How does a protein grip a surface where greasy side chains lie among charged and polar ones? Covering the first kind releases water, while burying the second costs energy unless they find partners. Our binder is a nanobody, and its target, a DUF4440 domain-containing protein from Bacteroidota, presents this mixture across helices, strands and loops.

Target: MRKIIWQLVLIATLTTGSISCLSAQENNLKDVESEIIEVSEKEINAFKNGDCETLDGFIDENATLYLNGRKAPNKNILIGFCNQIERPFEKPSFVGMEYLPISDSSAYVIRTMEFSKNEKVYKKEIVTKIWFKGSSGWKIVHLHSTITKL

Starting nanobody: QVQLVESGGGLVQAGGSLKVSCAASGRTIILYAMAWFRQAPGKEREFVSGISVLGGTKYADSVKGRFTISRDNTKNTVSLQMDSLKPEDTAVYYCAAELSLPLVGTEPEDFKYWGQGTQVTVSS

A model of the two together, with the target as the first chain:
């Protein structure tokens, strides 16, 4: 019935298999989105709270990391920063999140942050993280952070 | 937690060259943005040059093309090569450090750790 609706009324009969396939794909993407939201929040909170061991566990050993167009040698730069940054650190005045499933085992997340001083935005950060789901769960395989001072 | 000690200042004739160095101790600078500031008598401390954790550099317009900042994470040092020196480059040069990954700041308030300074005097 759904296939007939999508393909107009040119075919009087459709198999329920086509409708079930489309419904299974939609549910799989919803499952991936829910999973990526959960792991992304856990990863962000790990960094925020100084749980750098948990943060390290979300980052693939061979992850590529770029900061303002420059490649970090490995993830240890980020883990070292997590261990040394003073807390609480500057709180953004705006946070936007985009969760974009690609497949049943891949997604990317875009985090946009604005930072304000005297009620004026003086700095923005956009972070793109590419996540892959392997045998041990979701891990970041690529991160690019771009900071712009305004 | 991080201690910074500048060296290499001195007297030099206009048009000459000088290299100042900053030795860090207490922590490795591998996670630190590093900068040089300078202060001439009667003036406020001003940004000269900075280098980020990943090697991105910034220069004040007045020194661009004449000064070169570099870092050596193995020796835990940051250096400023100063070429084509002018009398207006005369100042106390300060090394500064801050824990920051993608950017190096350009304002004194952006940096928590400071050296004692080294005098650079350029005679006409």

Every structure and binding outcome here is computed, not measured. Numbering runs sequentially along each chain, without an antibody scheme, and each round mutates the nanobody's running best.

Q: Binder L31 in CDR1 rests on target I77, G80 and Q84, Y32 grazes Q84, and P102 in CDR3 meets target L67, N68 and I147. Is L31N/Y32F/P102Y predicted to bind worse than the start?

A: No, they are comparable. N31 hydrogen-bonds to the target helix and Y102 to target E125 and S145, but lost hydrophobic contacts nearby may offset this.

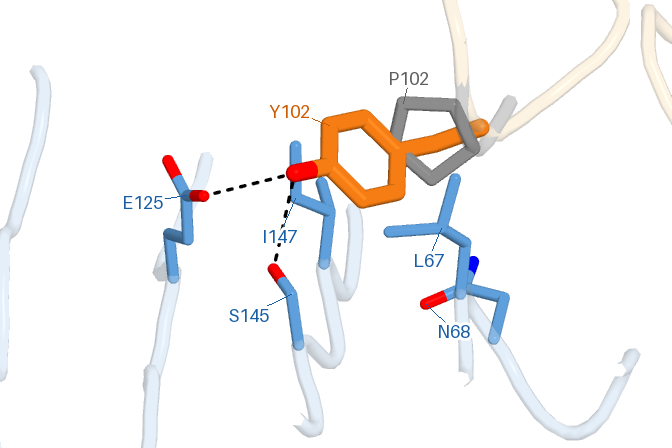
P102Y beside target E125 and S145, with the old side chain gray, the new one orange and target residues blue. Only one of the repeated predictions is pictured each time, with dashes for its possible hydrogen bonds; the text counts only contacts that most of the models share.

Q: Binder G55 in CDR2 brushes target R70; in CDR3, L99 covers target F81, Q84 and I85, and L101 covers L67, I77 and F81. If we can afford only predicted improvements, does G55Y/L99V/L101F qualify?

A: It doesn't; modelled binding drops sharply. No reliable complex emerges, perhaps because reshaping both leucines spoils their hydrophobic fit.

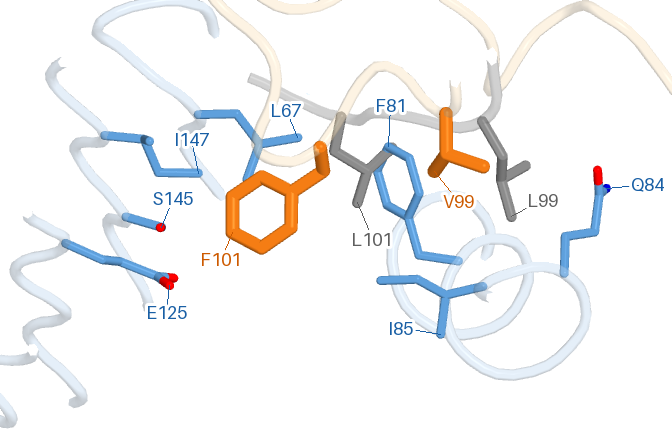
L101F and L99V with target L67, F81 and I85.

Q: Binder L31 lies against the target helix, and G56 skims target R70. Does L31N/G56A affect binding?

A: It seems to: predicted binding improves, giving a new running best. N31 hydrogen-bonds to target Q84 and the I77 backbone, A56's methyl meets R70, and binder L54 reaches I77. Either mutation could be responsible.

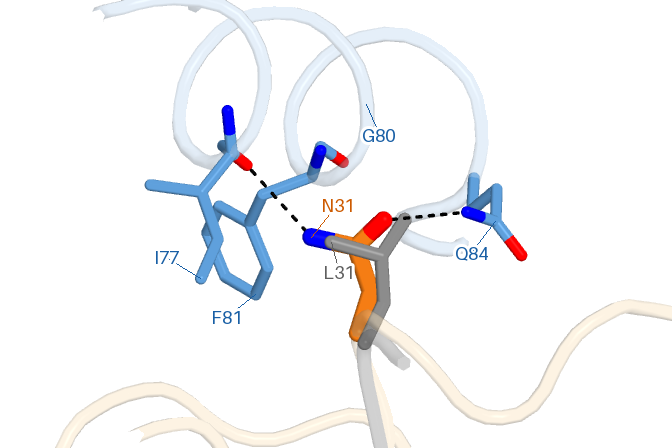
L31N with target I77, G80 and Q84.

Q: Binder G55 hardly reaches target R70, while P102 sits on target L67, N68 and I147. Might G55L/P102H be expected to bind more poorly?

A: No; binding should be similar. H102 hydrogen-bonds to target S145, but binder L103 leaves I147 and K149 as V104 moves in, possibly an even trade.

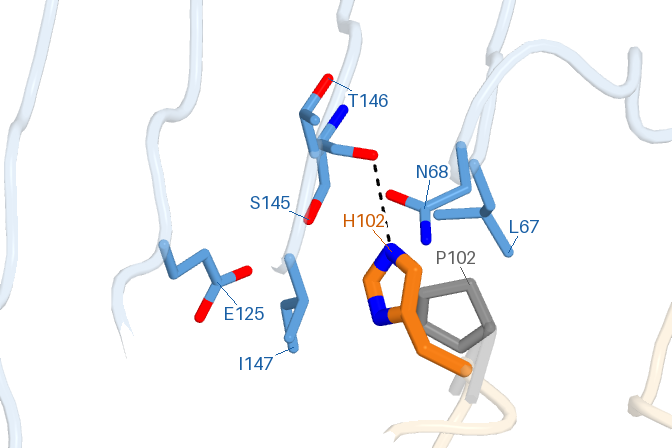
P102H with target L67, N68, S145 and I147.

Q: From that same glycine by target R70 and proline on the target strands, how would binding shift with G55L/P102Y?

A: It would likely weaken. Y102 bonds to target E125 and S145, while binder L54 loses I77. Beside L55, histidine apparently fits better than the larger tyrosine.

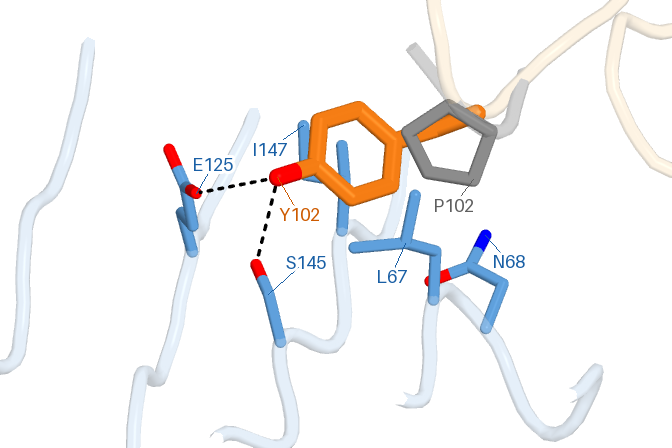
P102Y with target N68, E125 and S145.

Q: Binder E98 and V104 in CDR3 have no lasting target contact; P102 touches the strands. Is E98D/P102Y/V104I predicted to bind more tightly?

A: No; it comes out much weaker. Y102 bonds as before, and D98 and I104 stay clear of the target. Contacts don't explain so large a drop; the loop's shape may suffer.

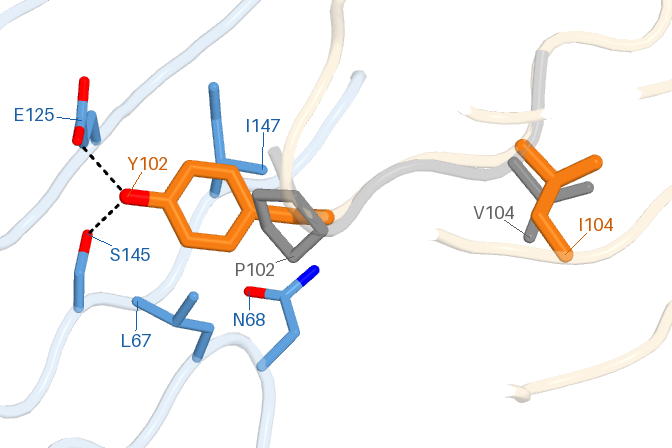
P102Y and V104I with target E125, S145 and I147.

Q: Binder T28 in CDR1 makes no regular contact, and P102 lies on target L67, N68 and I147. Is T28S/P102Y worse in the model?

A: No, about equal. S28 stays uninvolved and Y102 again bonds to target E125 and S145. That tolerance casts suspicion on E98D or V104I in the previous round.

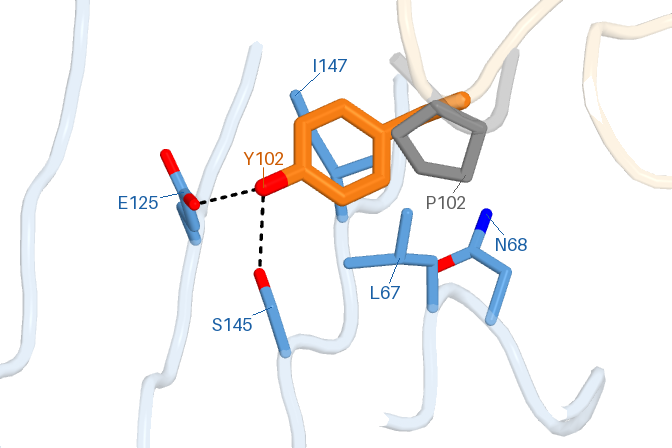
P102Y with target L67, E125, S145 and I147.

Q: Binder N31 hydrogen-bonds to the target helix, Y32 grazes target Q84, and P102 meets the strands. Does N31L/Y32F/P102F earn a place on our budget?

A: It doesn't; predicted binding is flat. L31 covers target I77, G80 and Q84, and F102 covers L67, S145 and I147. Nonpolar packing may make up for the lost hydrogen bonds.

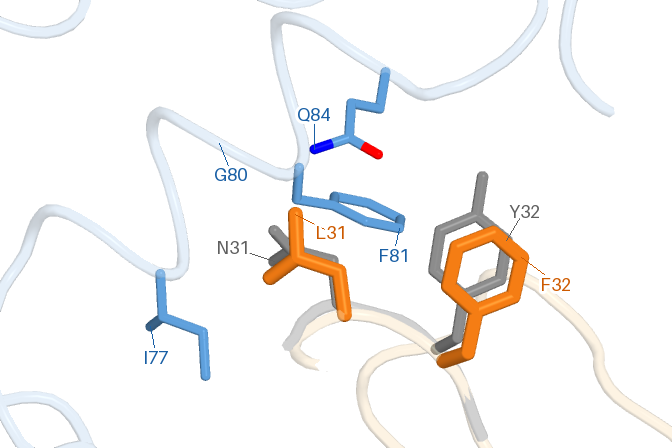
N31L and Y32F with target I77, G80 and Q84.

Q: Binder N31 bonds to target I77 and Q84, G55 brushes R70, and P102 touches L67, N68 and I147. Does N31H/G55L/P102H make a difference?

A: Apparently so: computed binding improves, and this becomes the running best. H31 packs along the target helix, bonding to the backbone of I77 and F81. H102 bonds to target S145, and binder Y113 to target E86. Since G55L/P102H alone was neutral, H31 probably tips the balance in this setting.

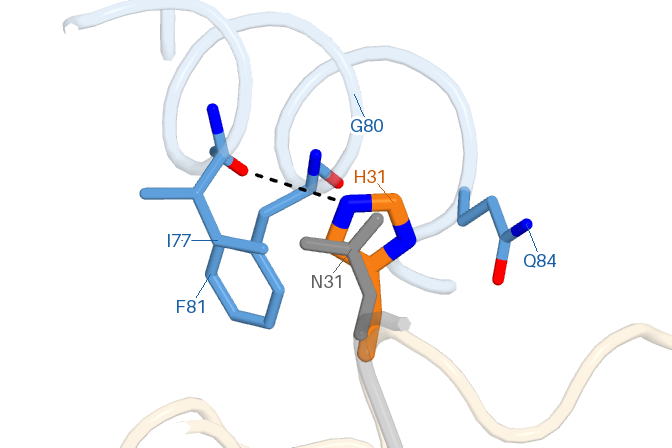
N31H with target I77, G80, F81 and Q84.

Q: Binder I30 grazes target I77, L54 covers target L67, R70 and A72, and K112 forms a salt bridge with target E86. Should we expect poorer binding from I30N/L54F/K112R?

A: Yes, far poorer binding is expected. R112 keeps the bridge and F54 adds target I77, but N30 has no stable contact and binder V53 loses I77. The ring may crowd its neighbours, though the cause is unclear.

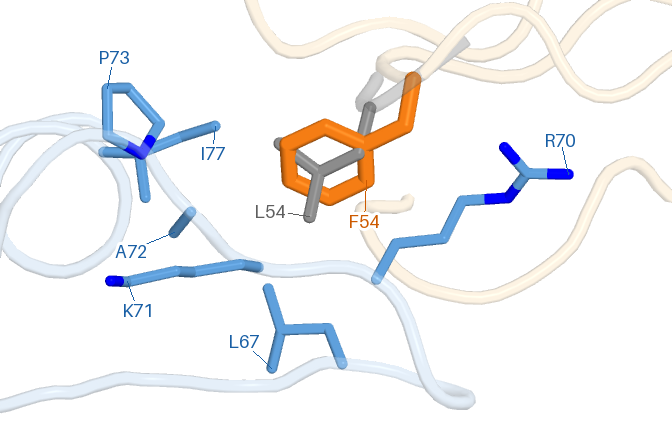
L54F with target L67, R70, A72 and I77.

Q: In CDR3, binder L99 rests on target F81 and I85, S100 skims F81, and G105 skims target K149. What would L99P/S100T/G105Y do to binding?

A: It would probably weaken greatly. Y105 reaches target K123 and K149, but P99 only brushes F81. Lost hydrophobic cover and a stiffer loop are plausible causes.

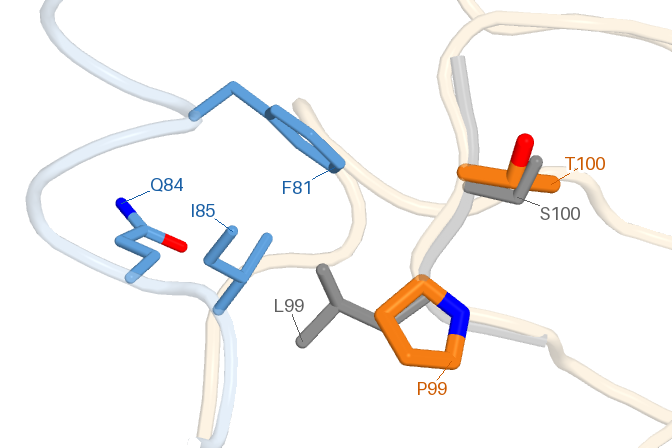
L99P and S100T with target F81, Q84 and I85.

Q: Binder H102 hydrogen-bonds to target S145, and K112 pairs with target E86. Does H102M/K112D bind more tightly in the model?

A: No; predicted binding is weaker. Methionine keeps the packing without the hydrogen bond, and the acidic D112 cannot pair with E86. Either loss could matter.

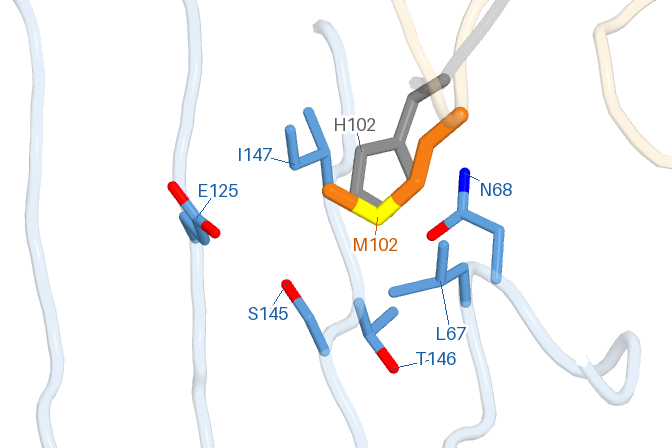
H102M with target L67, N68, S145 and I147.

Q: Binder Y32 and S100 lightly touch target Q84 and F81 respectively, while K112 bridges to E86. Is Y32F/S100T/K112T predicted to be worse?

A: Yes, worse. Uncharged T112 loses the bridge, and binder Y113 also leaves target E86. Binder R27 takes up E86, seemingly without compensating.

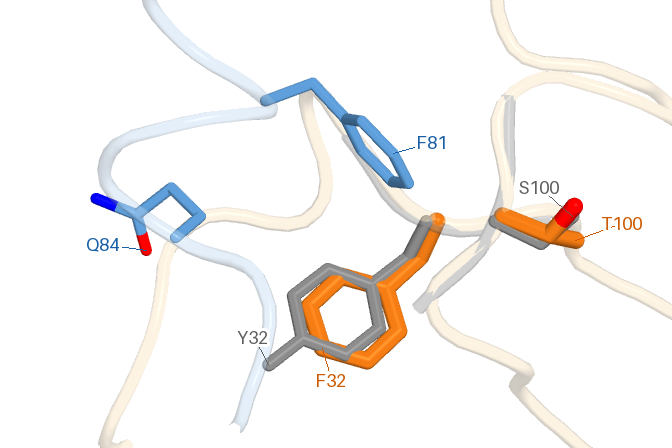
S100T and Y32F with target F81 and Q84.

Q: Binder H31 bonds to the target helix, S100 brushes target F81, and L101 covers L67 and F81. Is H31F/S100Q/L101W worth paying for?

A: No; computed binding falls steeply, with no dependable placement on the target. All three side chains grow, so crowding is a reasonable guess.

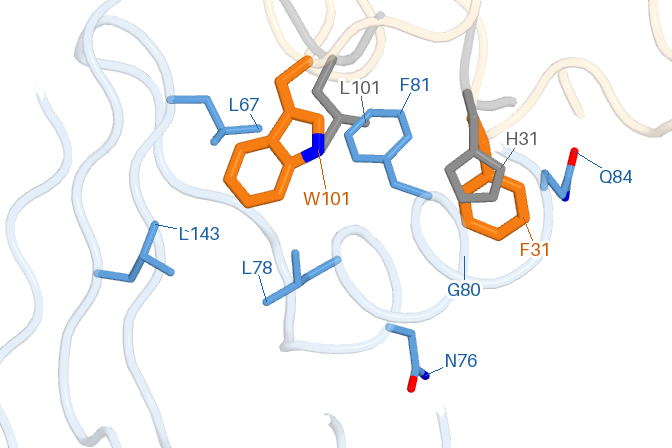
H31F and L101W with target L67, G80, F81 and Q84.

Q: Binder H31 bonds to the backbone of target I77 and F81, Y32 grazes Q84, and S52 in CDR2 has no persistent contact. Does H31L/Y32F/S52T change binding?

A: It seems to: predicted binding strengthens, and we carry this forward. L31 packs on target I77, G80 and Q84, while binder L101 regains I77 and L103 regains I147. T52 stays off the target. Better hydrophobic packing may outweigh the lost hydrogen bonds, but no single mutation can be credited.

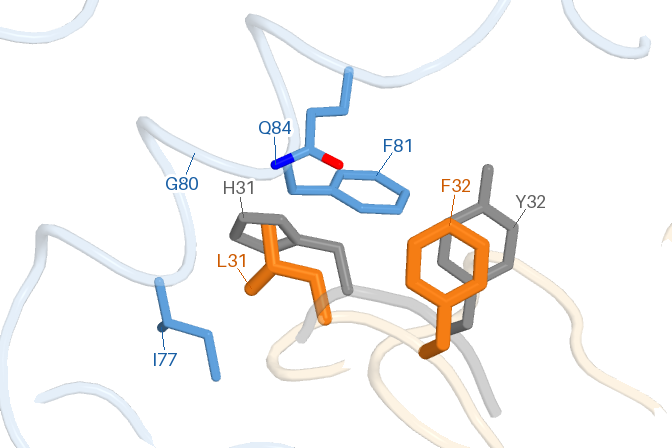
H31L and Y32F with target I77, G80, F81 and Q84.

Q: Binder A56 touches target R70, L101 covers L67, I77 and F81, and K112 pairs with E86. Might A56Q/L101E/K112Y bind more poorly?

A: Yes, much poorer binding is expected, and no trustworthy complex forms. Placing a charge in the hydrophobic patch while removing the salt bridge is probably costly.

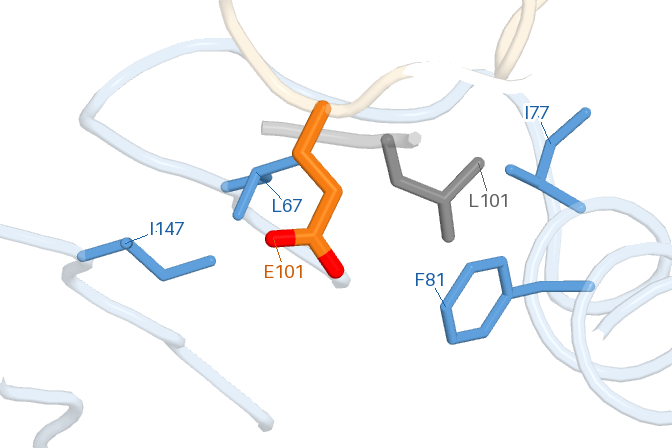
L101E with target L67, I77, F81 and I147.

The overall best comes from round 15. It carries Y32F/S52T/G55L/G56A/P102H relative to the start and is predicted to bind far better, with a confidently modelled interface.

Final nanobody: QVQLVESGGGLVQAGGSLKVSCAASGRTIILFAMAWFRQAPGKEREFVSGITVLLATKYADSVKGRFTISRDNTKNTVSLQMDSLKPEDTAVYYCAAELSLHLVGTEPEDFKYWGQGTQVTVSS

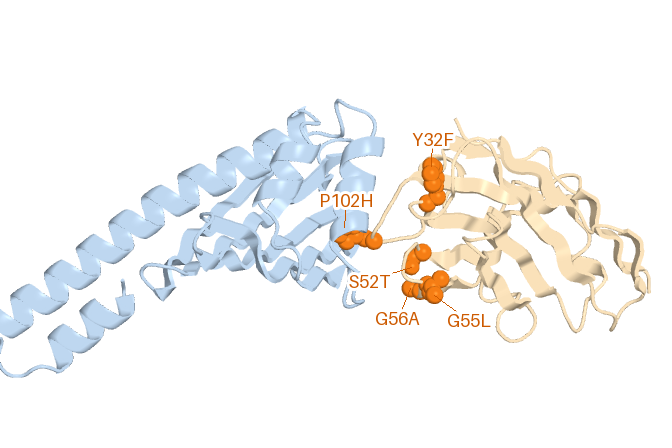
The final complex, with the target pale blue, the binder pale orange and side chains that differ from the start as orange spheres.

So what does this target want? The predictions favor leucines at binder positions 99 and 101, covering the hydrophobic patch of target L67, I77, F81 and I85, with L54 against L67, R70 and A72 and a small A56 beside R70. Binder position 31 accepts several chemistries along the helix, with leucine in the best design. At position 102, histidine combines packing with hydrogen bonding to target S145, while binder L103 covers I147. Complementary charges complete the interface, binder K112 with target E86 and binder D110 with target K149.

The predictions disfavor bulky rings or charge at 101, shortening 99 and removing the positive charge at 112, although each was tested only alongside other mutations. Nor do they reward extra hydrogen bonds automatically: tyrosine at 102 makes them repeatedly, yet never appears in an improved design.